# Fitting a helical minibinder to a ClpP family protease

A binder for this site has to cover a greasy surface while accommodating the charged side chains and polar backbone beside it. The target is a ClpP family protease from Enorma sp., and the sequence shown may be one domain of it. The binder is a helical protein of 69 residues.

Target sequence: MEQRIISPRTMRETARGIALTSIYDEMLSRRELSVTGAIDAAMAFDICQQLLQLEHDGPSAEVTLYVASPGGSVSAGLAIVDAMRTIACPVRTVCLDTAASMGAIIFVCGDRREMFPHAELMIHDPLIQNAGGSALSV

Starting binder: RRSFLEALVEFLKDDLEAFRMVVQAFSEQTDDPELVERFQELVEAAESADEEEKEEIAEELVELIRENQ

Here is the predicted structure of the unmutated complex.
Amino acid sequence: MEQRIISPRTMRETARGIALTSIYDEMLSRRELSVTGAIDAAMAFDICQQLLQLEHDGPSAEVTLYVASPGGSVSAGLAIVDAMRTIACPVRTVCLDTAASMGAIIFVCGDRREMFPHAELMIHDPLIQNAGGSALSV
Amino acid sequence: RRSFLEALVEFLKDDLEAFRMVVQAFSEQTDDPELVERFQELVEAAESADEEEKEEIAEELVELIRENQ
């Protein structure tokens, strides 16, 4: 029975032919996770579960978290932050292109931080972006 | 639901370690020595602040970041 998944895959040549593995599974085997795109409850749950599993697998080994996110749900993002700061593993965060709002906070809360050369850290209020600056005293 | 900026202020006012992490990360994003000095002044203020002052200082940090990005 062969499983079909939509996730990105890599190809490996084997003695029996071509094998497909999820690039996310290969990254996870190297203790590497990612926060990409809008942060929501499903992502936070998955990230928190993976962080806890990695702590179980290697209680003091470093975990890497790549960040490329405009933000999203505040409560979801804070759950990720809480997990990062609760586990015994040191967490290295790497900003790939943009870490904004909750994405920026997740990135900042790493024990070690690295940024790609053109990556940006940004804080803004997405709820106000289309207000057109109507508050003159701002 | 509260806005992101309100949530950020509440997070920073109650967590000095997080406050320091934010200051360090954004200080590394700039070459302006006056801005870095202002960030450090905010850390020092936060270290000795009472409860009411902590919220004001967190608001100042968030606004300083927004004004200079």

All structures and outcomes here are computed, and none has been checked by experiment.

At the start, the binder's first helix sets Phe4, Leu8 and Phe11 against a hydrophobic patch that includes target Val74, Leu78, Ile105 and Ile123. Its second helix runs past target Val108 and Leu121, while its C-terminal end reaches Met122 and Ile123. Binder Asp15 and Gln24 make polar contacts with target Arg85 and Arg113, respectively. Each variant is built on and compared with the current lead, the best design so far.

## Variant 1: Phe4Lys

Phe4Lys underperforms the starting design in silico. In the binder's first helix, the phenyl ring packs against target Val74, Ser101, Met102, Ile105 and Ile123, whereas lysine reaches only Gly72. Packing also thins at binder Val22, Gln29 and Gln69, although Gln29 gains a hydrogen bond to the backbone of target Leu121. A flexible, charged chain seems a poor substitute for a ring in this largely nonpolar pocket.

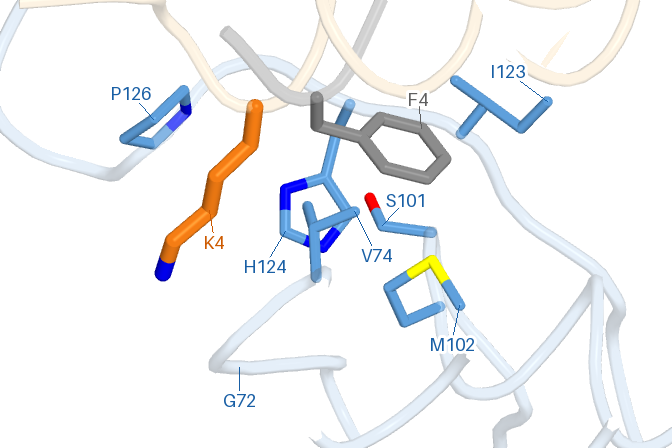
Phe4Lys near target Gly72, Val74, Met102 and Ile123, with the old side chain in gray, the new one in orange and target residues in blue. Throughout, dashed lines are the polar contacts of just the one model drawn; only those that persist from model to model count as bonds in the text.

## Variant 2: Phe4Val

With Phe4Val, the design underperforms the current lead in silico. Valine keeps only Val74 from the ring's set of target partners. Binder Leu5 picks up target Pro126 and Gln29 bonds to the Leu121 backbone, but Gln29 and Gln69 both lose some packing. Being hydrophobic is apparently not enough here, since valine is too short to span the pocket.

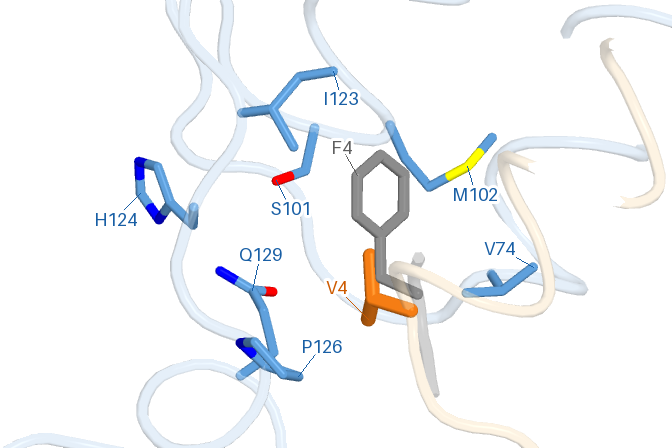
Phe4Val with target Val74, Ser101, Met102 and Ile123.

## Variant 3: Arg2Gly

Arg2Gly outperforms the current lead by a wide margin in silico and takes its place. Neither arginine nor glycine makes a steady target contact from this N-terminal loop, and the only difference elsewhere is that binder Gln29 leaves target Met115. The contacts do not explain the gain. Removing a bulky positive side chain, or freeing the backbone just before the first helix, may help that end settle.

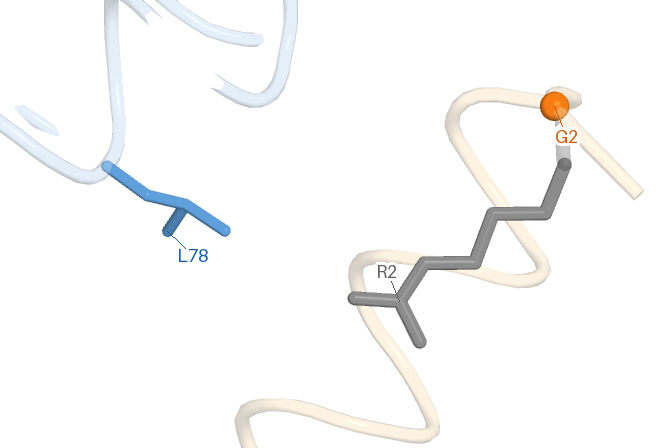
Arg2Gly with target Leu78.

## Variant 4: Met21Lys

The Met21Lys variant underperforms in silico. Methionine, in the binder's second helix, packs against target Cys109. Lysine keeps that contact and adds a hydrogen bond to the Gly110 backbone and a salt bridge with Asp111. The interface looks richer, but charged groups pay to shed water, and the new bonds may not repay that cost. The current lead keeps methionine.

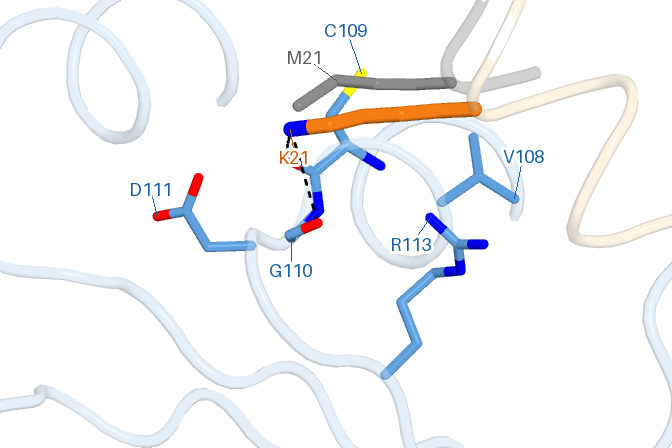
Met21Lys with target Val108, Cys109, Gly110, Asp111 and Arg113.

## Variant 5: Asp15Gln and Gln24Asn

Together, Asp15Gln and Gln24Asn underperform the current lead severely in silico. In the loop after the binder's first helix, neutral Gln15 loses the salt bridge with target Arg85. In the second helix, the shorter Asn24 only grazes target Arg113, which glutamine holds by a hydrogen bond. Binder Glu28 forms a salt bridge with Arg113 instead, and Ala7 comes off target Val74. Losing the original arginine contacts is a plausible cause, though the two changes cannot be weighed separately.

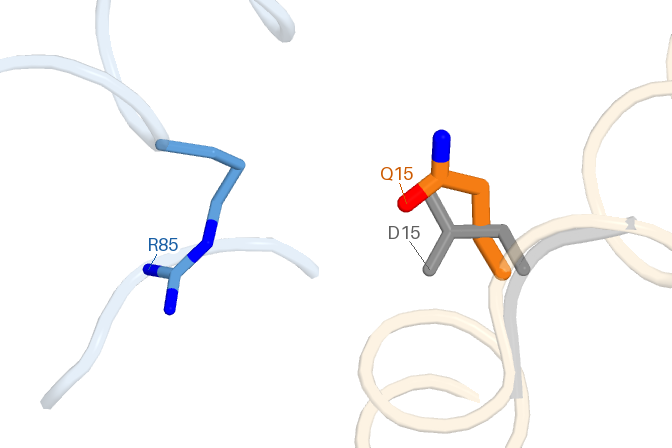
Asp15Gln with target Arg85.

## Variant 6: Phe4Leu and Ala25Phe

Combining Phe4Leu with Ala25Phe gives a design that underperforms badly in silico. The complex has no reliable predicted arrangement, so new contacts cannot be read. Leucine removes the ring from the pocket by target Met102, while phenylalanine adds bulk where the small Ala25 already meets target Val108 and Arg113. An underfilled pocket, a crowded second helix or both could be responsible.

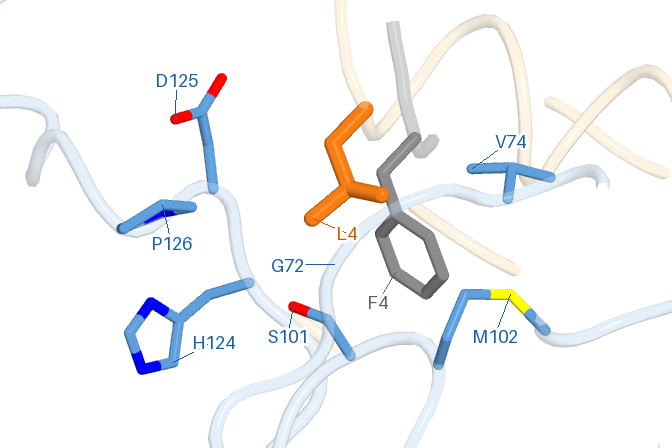
Phe4Leu with target Val74, Ser101, Met102 and His124.

## Variant 7: Ser3Glu and Ala25Val

Ser3Glu paired with Ala25Val outperforms the current lead in silico, and both changes are carried forward. Val25 meets the same target residues as alanine, Val108 and Arg113, with a little more nonpolar surface. Glu3 brushes target Asp125, where serine has no steady contact. The backbones of binder Phe4 and Leu5 now also hydrogen-bond to Asp125.

The first turn of a helix has unpaired amide NH groups, which suit a carboxylate, so Asp125 probably caps the binder's first helix. That cap or snugger packing at position 25 could explain the gain, and neither change is tested alone.

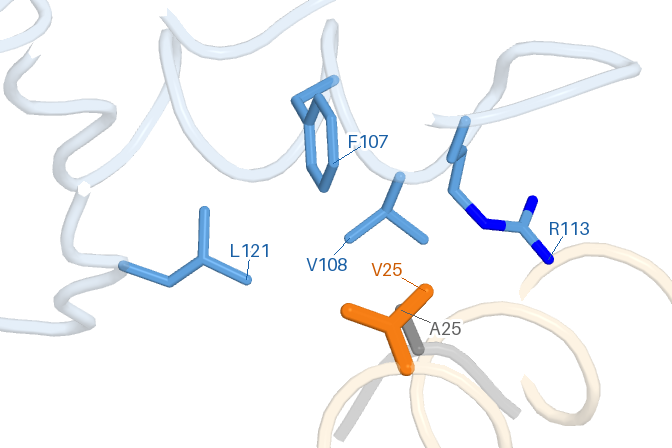
Ala25Val with target Phe107, Val108, Arg113 and Leu121.

## Variant 8: Arg66Gln

Arg66Gln performs on a par with the current lead in silico. From the binder's fourth helix, arginine makes only glancing contact with target Ile123, and glutamine similarly skims Ile123 and His124. The positive charge seems to matter little at this fringe, and the change is not kept.

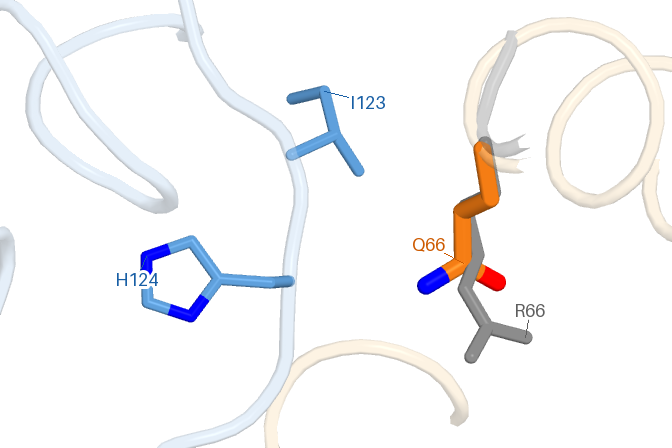
Arg66Gln with target Ile123 and His124.

## Variant 9: Leu5Tyr and Glu6Gln

The design carrying Leu5Tyr and Glu6Gln underperforms in silico. Binder Leu5 packs against target His124 and Asp125 and bonds to Asp125 through its own backbone. Tyrosine keeps His124 and bonds to the backbone of Asp125 instead, while the backbone bond from binder Phe4 disappears. Position 6 has no steady target contact either way, so a disturbed helix cap is the likelier explanation.

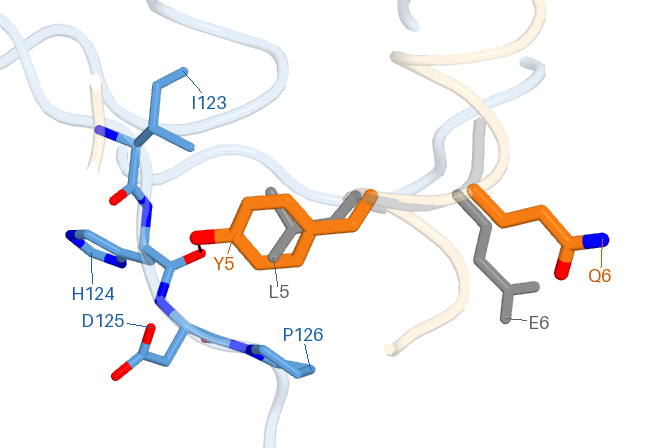
Leu5Tyr and Glu6Gln with target Ile123, His124, Asp125 and Pro126.

## Variant 10: Leu5Tyr and Glu56Ala

Leu5Tyr with Glu56Ala also underperforms the current lead in silico. Here tyrosine finds no steady hold on the target, and binder Phe4 again loses its backbone bond to Asp125. A new salt bridge from binder Arg66 to Asp125 does not appear to compensate. Position 56, in the fourth helix, makes no lasting target contact before or after, which again points toward tyrosine.

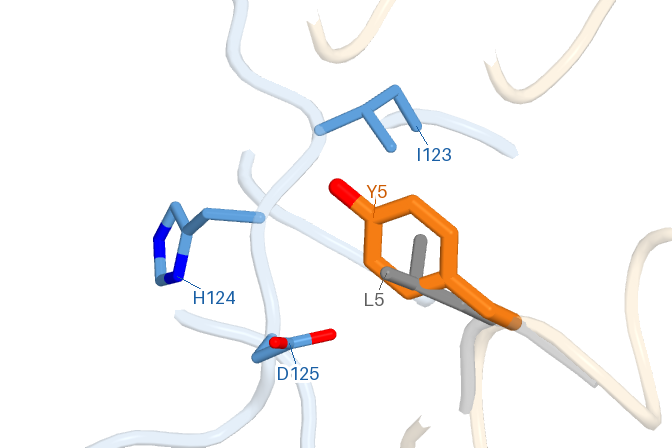
Leu5Tyr with target Ile123, His124 and Asp125.

## Variant 11: Val43Leu

Val43Leu leaves performance in silico essentially unchanged. The residue lies in the binder's third helix, away from the target, and neither side chain engages it. The fold seems to tolerate the extra carbon, and the current lead stays as it is.

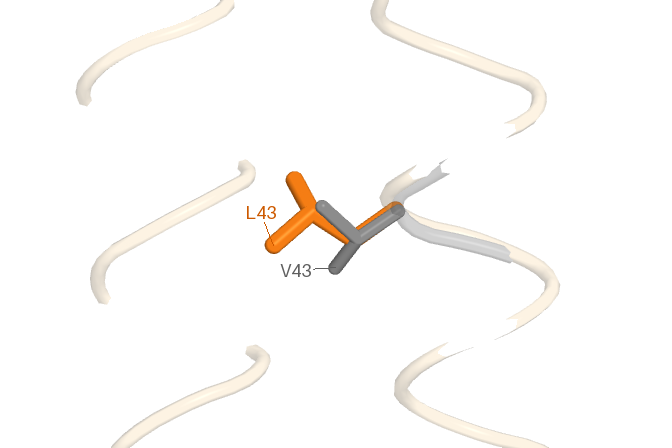
Val43Leu, with no target residue near enough to draw.

## Variant 12: Asp50Asn

The Asp50Asn variant roughly matches the current lead in silico. This change removes a negative charge from a binder loop while preserving the side chain's shape. With no steady target contact in either form, little effect is unsurprising, and aspartate is retained.

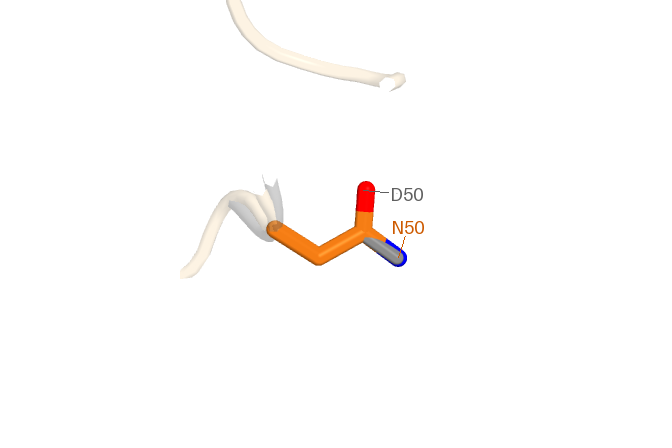
Asp50Asn, with no target residue near enough to draw.

## Variant 13: Gln69Tyr

Gln69Tyr underperforms the current lead by a large margin in silico. The binder's terminal glutamine packs against target Met122 and Ile123 and hydrogen-bonds to the Ile123 backbone. Tyrosine holds none of these contacts, and binder Leu5 also loses its backbone bond to nearby Asp125. A slender amide seems able to pair with this stretch of target backbone in a way that a rigid phenol cannot.

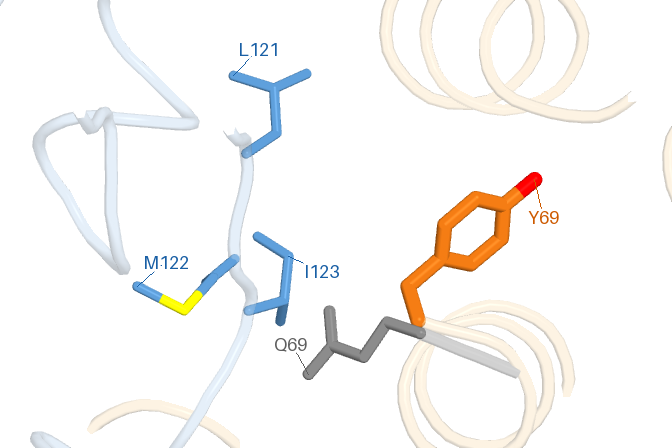
Gln69Tyr with target Leu121, Met122 and Ile123.

## Variant 14: Asp15Tyr and Gln24Ile

With Asp15Tyr and Gln24Ile, the design underperforms sharply in silico. No dependable placement on the target emerges. Tyrosine lacks the charge that pairs binder Asp15 with target Arg85, and isoleucine's side chain cannot hydrogen-bond to Arg113. As in variant 5, both arginine partners are replaced at once, so the result suggests that the pair matters without showing which matters more.

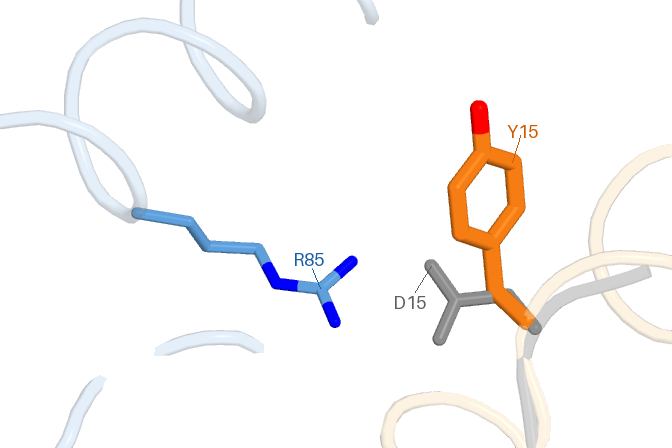
Asp15Tyr with target Arg85, the variant overlaid on the earlier design's pose.

## Variant 15: Gly2Ser and Leu5Tyr

Gly2Ser combined with Leu5Tyr underperforms in silico. In the current lead, the backbone of binder Gly2 also bonds to target Asp125, and serine offers a hydrogen bond of its own to that residue. Tyr5, however, has no steady contact, and Phe4 loses its backbone bond, while binder Phe11 gains packing against target Val81. Every variant with Tyr5 loses that Phe4 bond and falls behind, which implicates tyrosine even though it never appears alone.

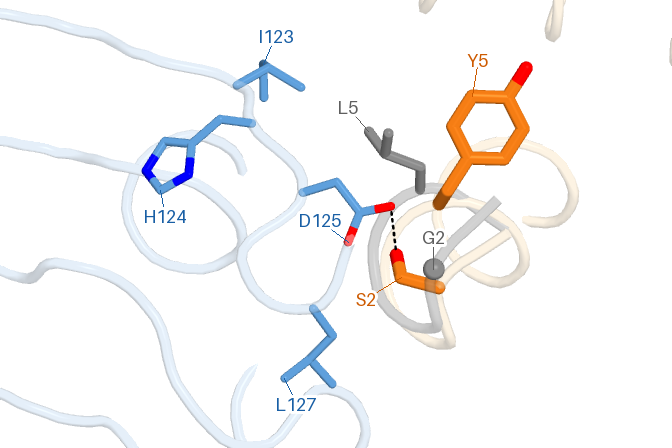
Gly2Ser and Leu5Tyr with target Ile123, His124, Asp125 and Leu127.

## Variant 16: Glu3Phe

Glu3Phe underperforms the current lead in silico. Glutamate only brushes target Asp125, whereas phenylalanine packs against target Val74. Binder Phe4 loses Val74 at the same time, so the new ring may simply compete with its neighbor. The change also removes a negative charge from the start of a helix, where such a charge is generally stabilizing.

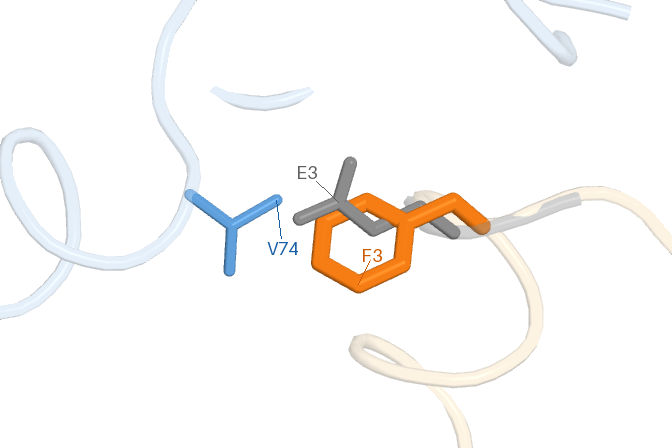
Glu3Phe with target Val74.

## Variant 17: Glu6Gln and Val43Leu

Glu6Gln and Val43Leu together perform about as well as the current lead in silico, and neither is adopted. Neither binder position makes steady contact with the target before or after. Since Val43Leu is neutral alone, Glu6Gln is probably neutral too, which supports attributing the loss in variant 9 to Leu5Tyr.

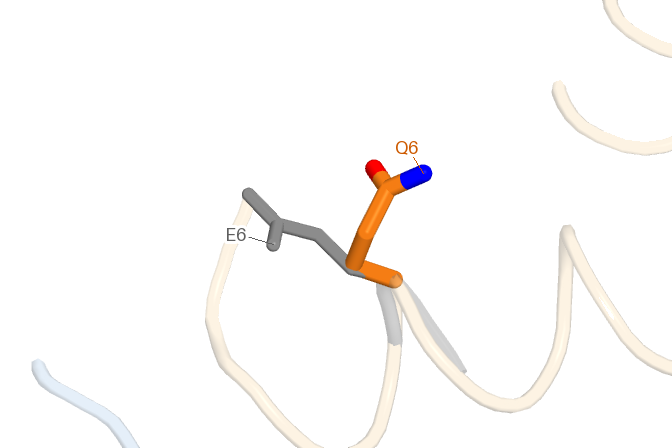
Glu6Gln, with no target residue near enough to draw.

## Variant 18: Phe4His

Phe4His heavily underperforms the current lead in silico. Histidine touches only target Pro126, giving up the pocket and the backbone bond to Asp125. Binder Leu5 loses its own bond to Asp125, Leu8 leaves target Ile123, and Gln24 releases Arg113. New packing by binder Gln29 on Met115 and Arg66 on Ile123 does not make up for this. A smaller, polar ring seems unable to anchor the helix as phenylalanine does.

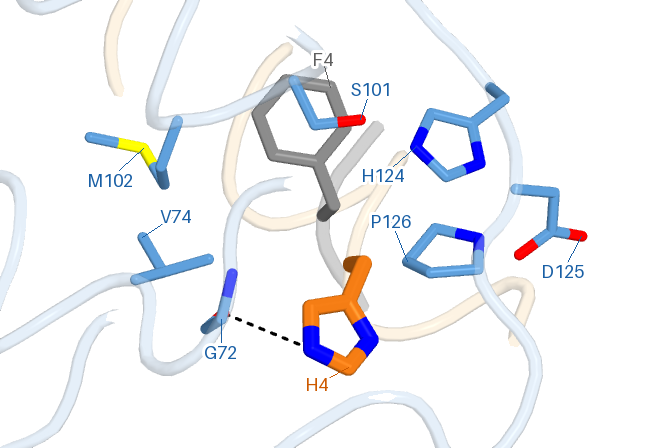
Phe4His with target Val74, Met102, His124, Asp125 and Pro126.

## The resulting design

The best design is variant 7, which carries Arg2Gly, Ser3Glu and Ala25Val. It far outperforms the starting binder in silico, and its interface is predicted with confidence.

Final binder: RGEFLEALVEFLKDDLEAFRMVVQVFSEQTDDPELVERFQELVEAAESADEEEKEEIAEELVELIRENQ

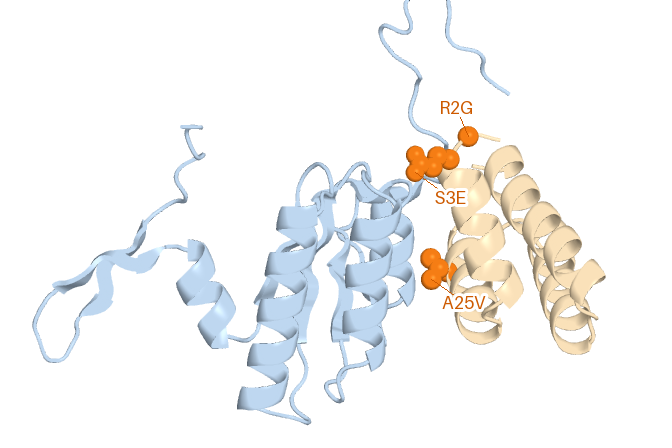
The whole final complex, with the target in pale blue, the binder in pale orange and the side chains that differ from the start as orange spheres.

## What the predictions favor at this site

The predictions favor a large, nonpolar ring at binder position 4, filling the pocket formed by target Val74, Ser101, Met102, Ile105 and Ile123. Charged, short or polar replacements all do worse. Binder Leu8, Phe11, Val22, Phe26 and Ile65 extend the hydrophobic face in the model, although none is varied here.

At the start of the first helix, the favored arrangement presents the backbone of binder residues 2, 4 and 5 to target Asp125. Glycine is preferred to arginine at position 2, glutamate to phenylalanine at 3, and leucine to tyrosine at 5. In the second helix, methionine suits position 21 better than lysine, and a compact valine fits at 25, though its benefit is seen only together with Glu3.

Around the edge, the predictions favor keeping Asp15 and Gln24 as partners for target Arg85 and Arg113, and Gln69 against the Ile123 backbone. Conservative changes at binder positions 6, 43, 50 and 66 make little difference. The changes to avoid are those that empty the Phe4 pocket, put extra rings beside it, strip both arginines of their partners or replace the terminal amide with a bulky ring.